Mutations of a minibinder against a DUF403 domain-containing protein

The starting design is a 76-residue minibinder with three helices, the first of which lies along a mostly helical surface of the target, a DUF403 domain-containing protein from Micrococcales. All structures and binding outcomes described here are computed predictions, not measurements.

Target sequence, possibly one domain of the protein: MLSRIAESLFWIGRYVERADGTARILDVHLERLNHLPLEEQRSVARELLAVMGARPQSEEFGLPELLHALAYDKTSATSIAGSLGAARENARRARETVSSSLWESLNTTYYGLNQHRKDVVGTYRFCNWSWNAPQWSGASRTPR

Starting binder sequence: MKKKKLSEKEKQKLAMRLLEAEREAYEIRAKLSPKLVKGELTEEEAKELKKAMRIVEIISDNDDKSPEELEEAVNE

Folding the sequences together gives this model.
């Protein structure tokens, strides 16, 4: 088992990567989905849910339900909100290890997601930044 | 350190490889999903997409595992 600090950084990384991966799917498809006829929207939404490894919970599954499932469902381990919540909680437990910049970014993105439901790109940019941070180059704490 | 089993650096290296594998799977998923929804995937691309989705599923199902336990589950 990794040290407590290194495990926290590993789990933060996993949850951030998951959020980023989900945001990329939405980024690629969302504009087109918003302009499709309703029946096509529902068909594509079901296919994208299958790509994400999930099944529709009802026969009325469509674009609003897809956005809830992929982006805003805080109870889901695989949604953007759920993944960011998990990353944030791990960062909170490891406040000494996580830079103030990373903590602020996780916090801002997490709370901003529900406030700005159309800003999935903002989540994506945050996730890409986190893996270039120097914390991973020094798994043990490095004095500044 | 020599007198301890596998160094912290070796464990960190494993963790990074697992994160990179996950990232690659997510990238393939995002890259191929437009072709999937348009019905334009080749058989080779469909196999590639299915493999990527499988890796993501395995990693997802093991959220509470250490890197060592996760490597065992993925068996890459």
């Amino acid at each position: 088992m990794l040290s407590r600090i290194a495990e926290s950084l590993f789990w933060i990384g996993r949850y951030v990567e998951r959020a980023d991966g989900t945001a990329r799917i939405l980024d690629v498809h969302l504009e087109r989905l918003n302009h499709l006829p309703l029946e096509e929207q529902r068909s594509v939404a079901r296919e994208l849910l299958a790509v994400m490894g999930a099944r529709p919970q009802s026969e009325e599954f469509g674009l609003p339900e897809l956005l809830h499932a992929l982006a805003y469902d805080k109870t889901s381990a695989t949604s953007i909100a759920g993944s960011l919540g998990a990353a944030r909680e791990n960062a909170r437990r490891a406040r000494e290890t996580v830079s103030s910049s990373l903590w602020e970014s996780l916090n801002t993105t997490y709370y901003g997601l529900n406030q700005h439901r159309k800003d999935v790109v903002g989540t994506y940019r945050f996730c890409n930044w986190s893996w270039n941070a120097p914390q991973w180059s020094g798994a043990s704490r490095t004095p500044r | 350190m020599k007198k301890k089993k596998l160094s912290e650096k070796e464990k960190q290296k494993l963790a990074m490889r697992l994160l990179e594998a996950e990232r690659e799977a997510y990238e393939i998923r995002a890259k191929l999903s437009p072709k999937l929804v348009k019905g334009e995937l080749t058989e080779e691309e469909a196999k590639e997409l299915k493999k990527a989705m499988r890796i993501v599923e395995i990693i997802s199902d093991n959220d509470d595992k250490s890197p060592e336990e996760l490597e065992e589950a993925v068996n890459e």

Early in binder helix 1, A15, M16 and L19 cover a patch around target F10 and W136. Midway along, binder R23 and E27 form salt bridges with target E17 and R24, respectively. Toward the far end, binder S33 hydrogen-bonds to target H29, and binder V37 rests against target L48 and its neighbors. Helix 2, the following loop and helix 3 add contacts, many with target R14.

1. The E27A mutant performs about as well as the starting design in silico. Alanine gives up the salt bridge from helix 1 to target R24 and hardly reaches that residue. The ion pair apparently contributes little, as is common where water competes for charged groups. The starting design is retained.

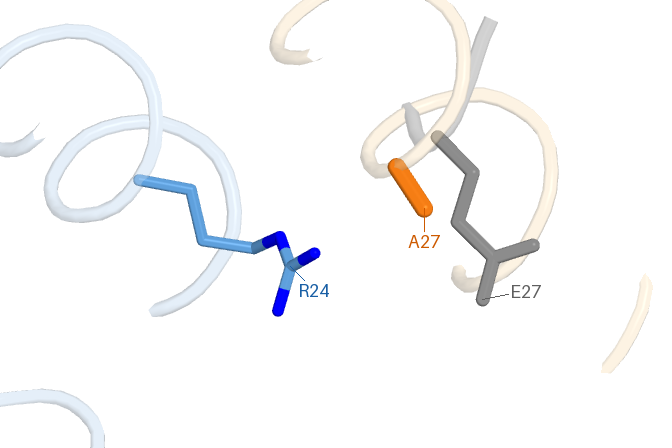
Binder mutation E27A beside target R24, with the old side chain in gray, the new one in orange and target residues in blue. Here and below, any dashes link polar atoms that lie close in one sampled model; a bond that most other predictions lack is treated as absent in the text.

2. E22D+E27Y is far inferior to the starting design by the score. Before mutation, binder E22 only grazes target R14 and R18, while binder E27 pairs with target R24. The mutant has no reliable modelled placement, so the effects of the shorter acid and the bulky ring cannot be traced or separated. Both are discarded.

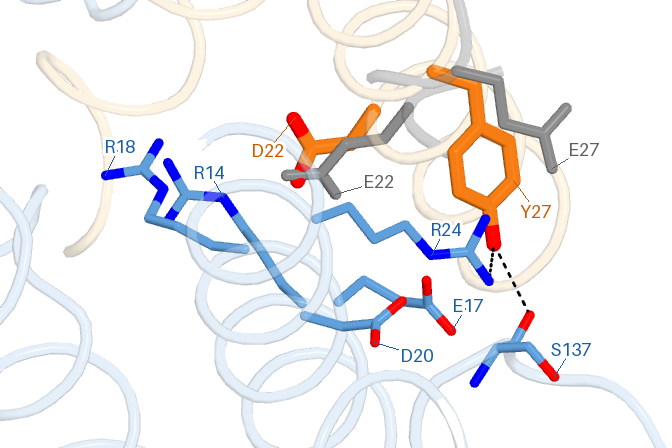
Binder mutations E22D+E27Y with target R14, E17, R18, D20, R24 and S137.

3. V37R is predicted to destabilize the complex severely and is dropped. The helix 1 valine sits against target H29, V44, E47 and L48, whereas the arginine mutant cannot be positioned with confidence. A long, charged side chain probably fits poorly in this partly hydrophobic site, even with an acidic residue nearby.

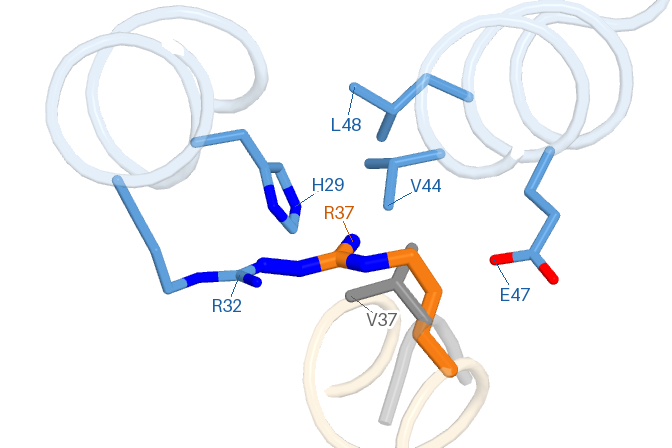
Binder mutation V37R among target H29, R32, V44, E47 and L48.

4. With S60Q, the modelled interaction gets stronger. Serine in helix 2 scarcely reaches target R18, but glutamine lies against it. The extra length plausibly closes a gap while keeping a polar group near the arginine's charge. This mutant becomes the best design so far.

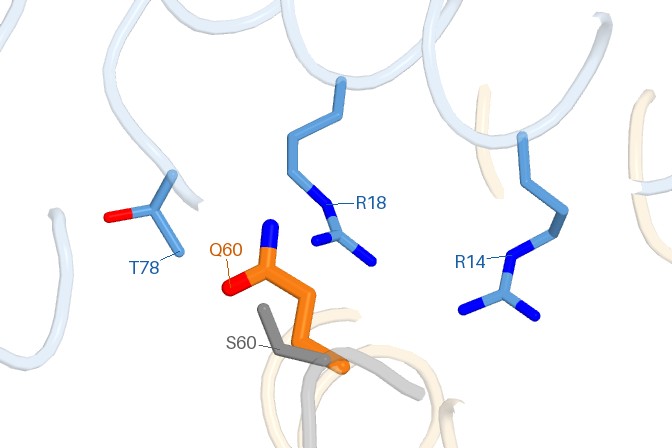
Binder mutation S60Q with target R14, R18 and T78.

5. E27K+D63P outperforms the S60Q design in silico, and both mutations are carried forward. In the binder loop, D63 had salt bridges to target R14 and R18; proline instead contacts target W11, a pairing of rings often favorable in proteins. Binder K27 leans on target R24 despite their like charges. Elsewhere, binder L18 and L36 gain contact with target F10 and V51, respectively, and binder Q60 hydrogen-bonds to target R18, while binder R29 loses its hold on target G21 and I25. Neither mutation can be credited alone from this comparison.

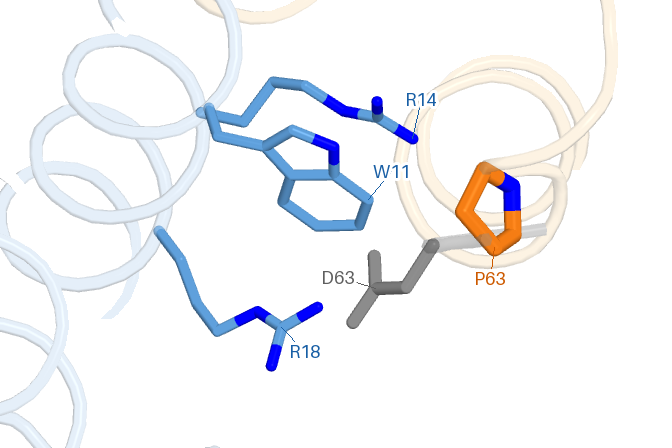
Binder mutation D63P with target W11, R14 and R18.

6. L19M underperforms the best design so far in silico and is not kept. The helix 1 leucine touches target F10, G13, R14 and W131, of which methionine keeps only G13. Binder M16 also parts from target W136, and binder K27 from target R24. Branched leucine seems to fill this site better than an unbranched, flexible chain of similar size.

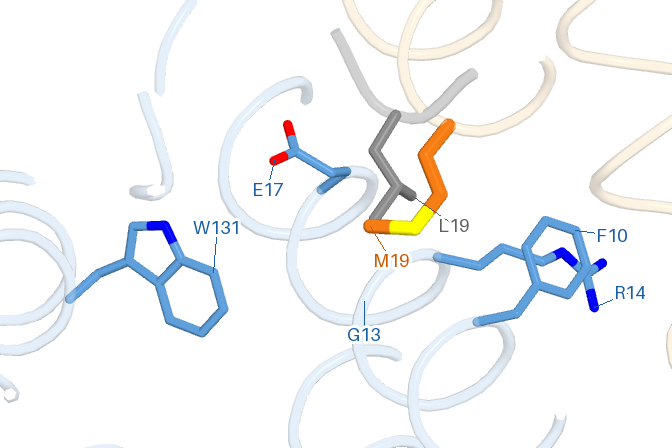
Binder mutation L19M among target F10, G13, R14, E17 and W131.

7. The modelled interaction becomes much weaker with S33N, so serine stays. That serine, in helix 1, fits against target I25 and hydrogen-bonds to target H29; the mutant yields no dependable binding arrangement. Asparagine can also form hydrogen bonds, which suggests that its greater size or different geometry is the difficulty.

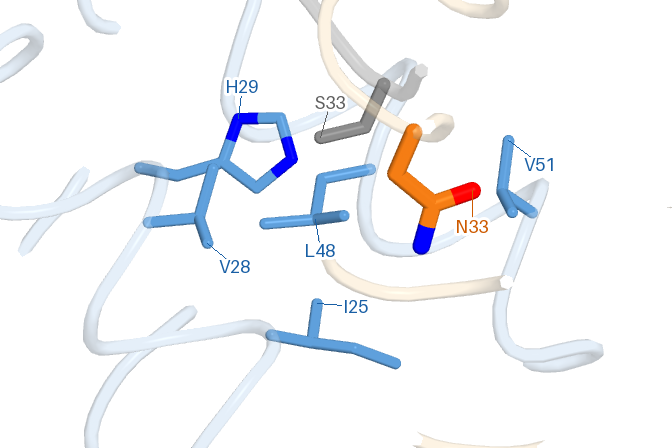
Binder mutation S33N with target I25, V28, H29, L48 and V51.

8. By the score, E8D+L19F is inferior to the best design so far and is set aside. Shortening binder E8 removes a hydrogen bond to target S3 and leaves only a marginal contact with target L2. Binder F19 retains target F10, G13 and W131 but loses R14, and it reaches target W136 as binder M16 loses that contact. The ring may displace its neighbor, although either mutation could account for the decline.

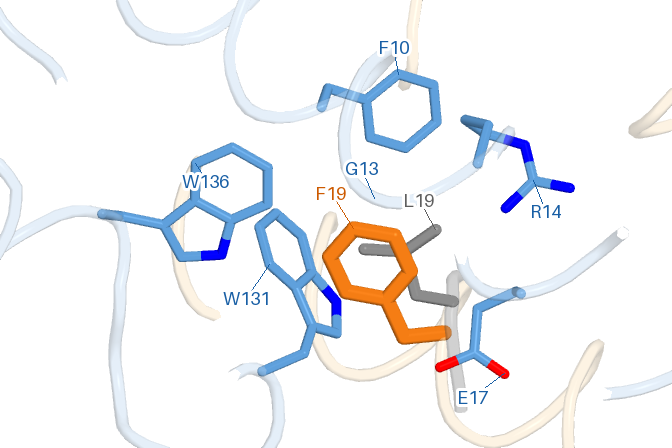
Binder mutation L19F among target F10, G13, R14, E17, W131 and W136.

9. L18R is predicted to destabilize the complex greatly and is rejected. The helix 1 leucine rests on target F10, and with arginine no trustworthy pose emerges. A likely cost is the exchange of a hydrophobic contact for a positive charge near target R14.

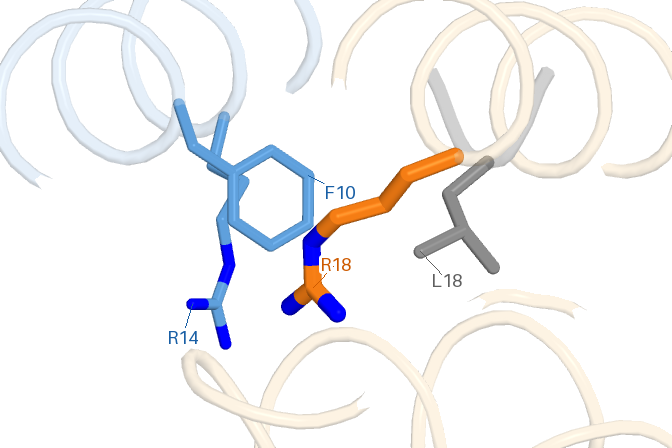
Binder mutation L18R, laid onto the earlier design's pose, with target F10 and R14.

10. S33T+P63I underperforms by a wide margin in silico, and neither mutation is kept. Binder T33 preserves the hydrogen bond to target H29 and touches target I25 and V51. Binder I63 leaves target W11 for R14, Y15 and R18. Binder E22 gains a salt bridge to target R14, but binder L36, Q60 and L70 lose interactions with target V51, R18 and F10, respectively. The interface appears to shift unfavorably, and the share of each mutation is unresolved.

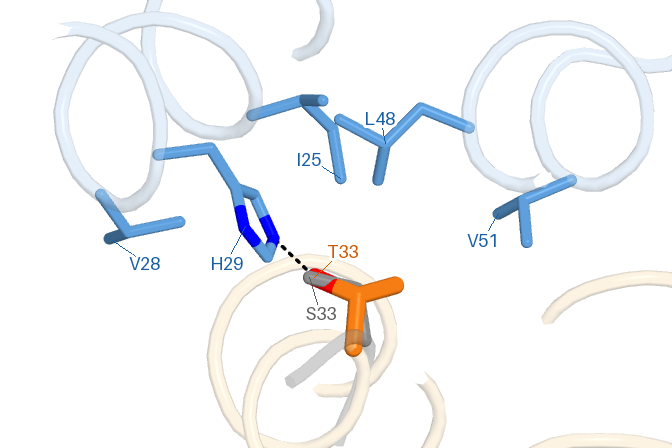
Binder mutation S33T with target I25, V28, H29, L48 and V51.

11. S33Q is far inferior by the score, and serine again stays. Where serine contacts target I25 and H29, glutamine leaves the binder without a credible modelled position. Together with S33N, this suggests that the site has room for a small hydroxyl but not for an amide.

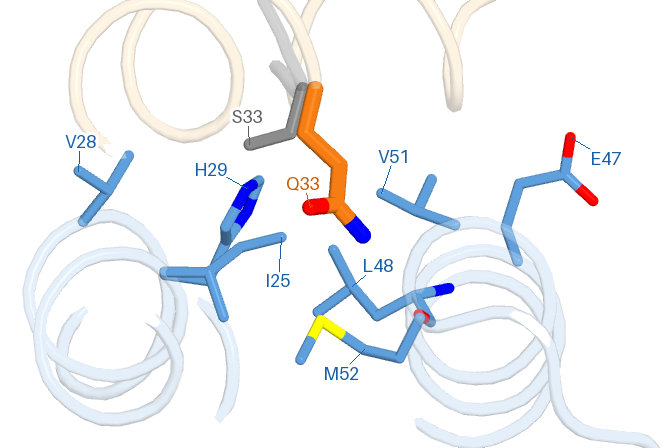
Binder mutation S33Q, laid onto the earlier design's pose, with target residues including I25, H29 and V51.

12. K27G leaves the modelled interaction essentially unchanged, and the best design so far keeps its lysine. Glycine removes both the packing against target R24 and the nearby like charge, while binder R23 gains a backbone hydrogen bond to that arginine. As with E27A, this side chain seems dispensable, which points indirectly to D63P as the useful part of mutant 5.

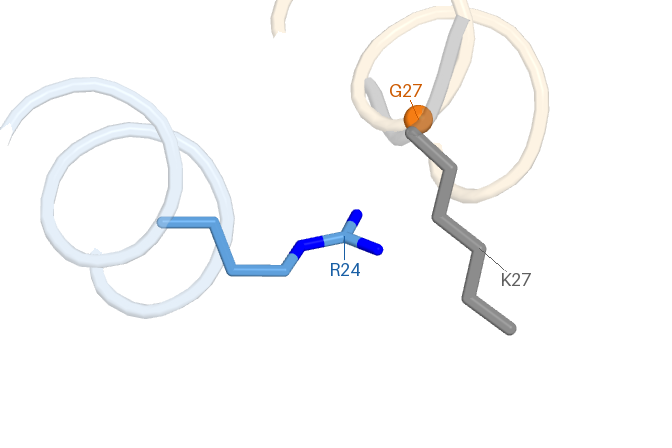
Binder mutation K27G beside target R24.

13. With L19A, the modelled interaction gets much weaker, and leucine is retained. Alanine keeps no lasting contact at the site formed by target F10, G13, R14 and W131. Losses extend along helix 1, as binder M16, L36 and V37 separate from target W136, V51 and E47, respectively. The leucine therefore appears to help seat the whole helix.

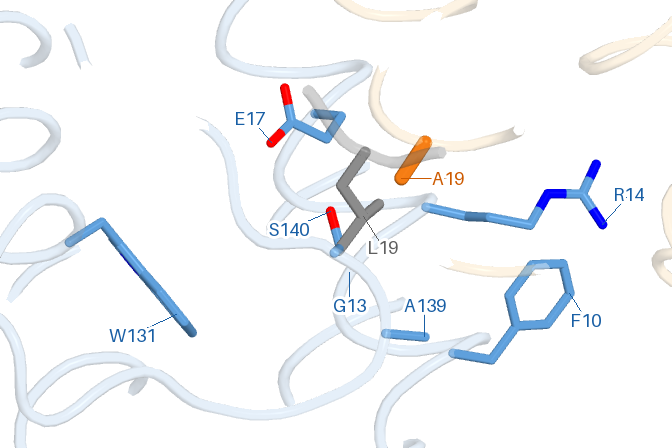
Binder mutation L19A with target residues including F10, G13, R14 and W131.

14. M53V is predicted to destabilize the complex and is not adopted. Methionine extends from helix 2 to target V51, whereas valine makes no consistent contact with the target. Both are hydrophobic, so the shorter reach is the likely cause, perhaps compounded by valine's lower preference for helices.

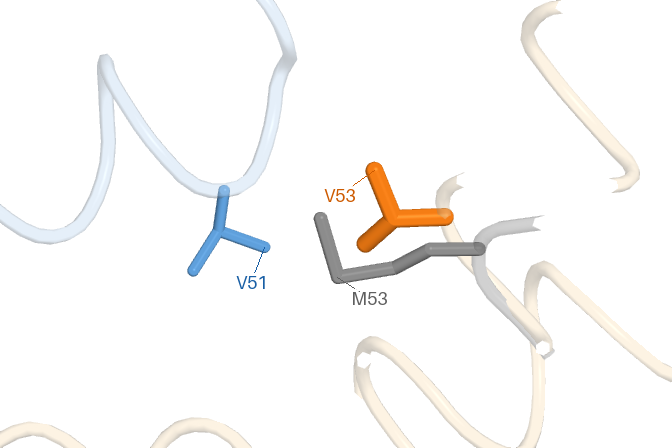
Binder mutation M53V beside target V51.

15. K11E is superior by the score and joins the best design so far. Lysine, early in helix 1, lies against target L2, while glutamate only brushes target L2 and S3. Elsewhere, binder E8 gains contact with target L2, binder M16 meets target W131, and binder R29 recovers its hydrogen bond to the backbone of target G21. The glutamate's own contacts do not explain the gain, which may come from better seating of the helix.

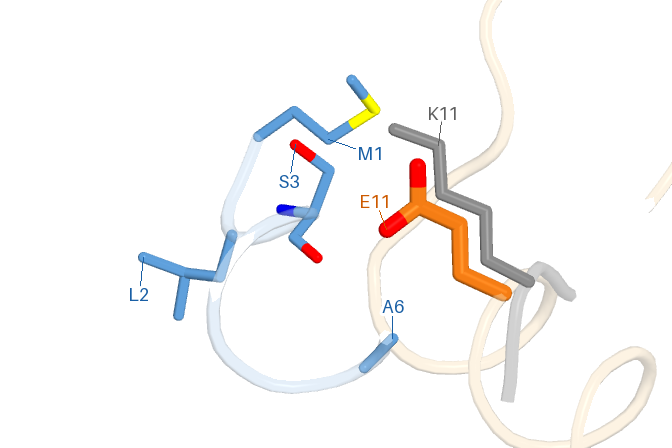
Binder mutation K11E with target M1, L2, S3 and A6.

16. In silico, V56D underperforms the design carrying K11E and is dropped. The helix 2 valine has no persistent target contact, and aspartate only skims target R14 and M52. Other contacts shift both ways: binder Y26 gains target M52 and binder R29 and M53 gain interactions with target V51, while binder E22 loses target E17. These changes offer no clear explanation, though placing a charge in partly nonpolar surroundings may be costly.

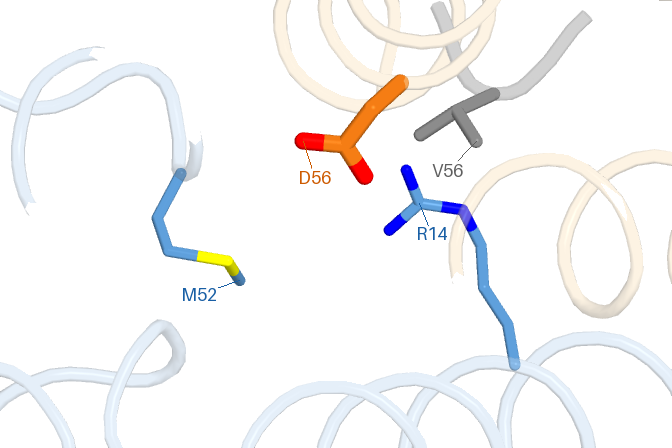
Binder mutation V56D with target R14 and M52.

17. L19G+S33T is predicted to destabilize the complex sharply and is discarded. Binder L19 previously filled the site beside target F10, and binder S33 bonded to target H29; the mutant's placement is too uncertain to assign contacts. Given L19A, losing the leucine could suffice, but threonine is never tested alone and may contribute.

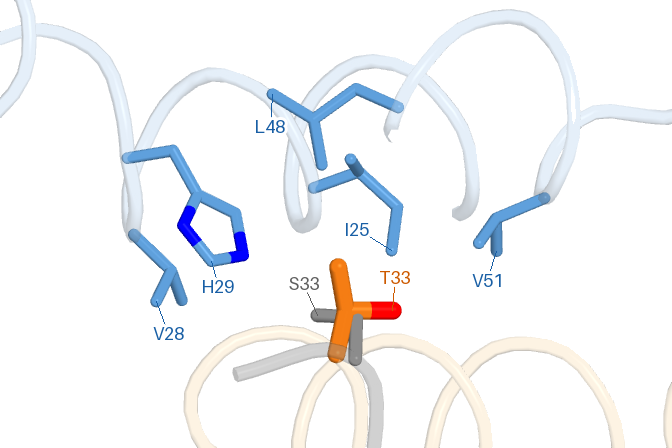
Binder mutation S33T among target I25, V28, H29, L48 and V51.

The best design overall carries K11E+E27K+S60Q+D63P. It is far superior to the starting design by the score, and its interface is predicted with confidence.

Final binder sequence: MKKKKLSEKEEQKLAMRLLEAEREAYKIRAKLSPKLVKGELTEEEAKELKKAMRIVEIIQDNPDKSPEELEEAVNE

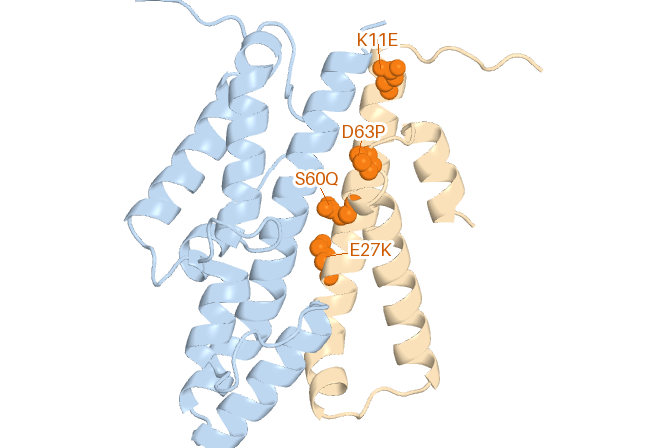
The whole final complex, with the target in pale blue, the binder in pale orange and side chains that differ from the start as orange spheres.

The predictions favor a binder whose first helix fits closely at two separated patches. At the aromatic patch around target F10 and W131, they favor leucine at binder positions 18 and 19. Around target I25, H29 and L48, they favor a small hydrogen-bonding serine at binder position 33 and a compact, nonpolar valine at 37. Between these patches, binder R23, Y26 and R29 contact the target, but their importance is untested.

Beyond that helix, the predictions favor a long hydrophobic side chain at binder position 53, valine over aspartate at 56, and a glutamine at 60 that reaches target R18. Proline at binder position 63, against target W11, probably helps but is never tested alone. Within helix 1, glutamate is preferred to lysine at position 11, while position 27 tolerates losing its side chain. The changes to avoid in the binder, according to the models, are shrinking or reshaping L19, putting an amide at position 33, and replacing L18 or V37 with arginine.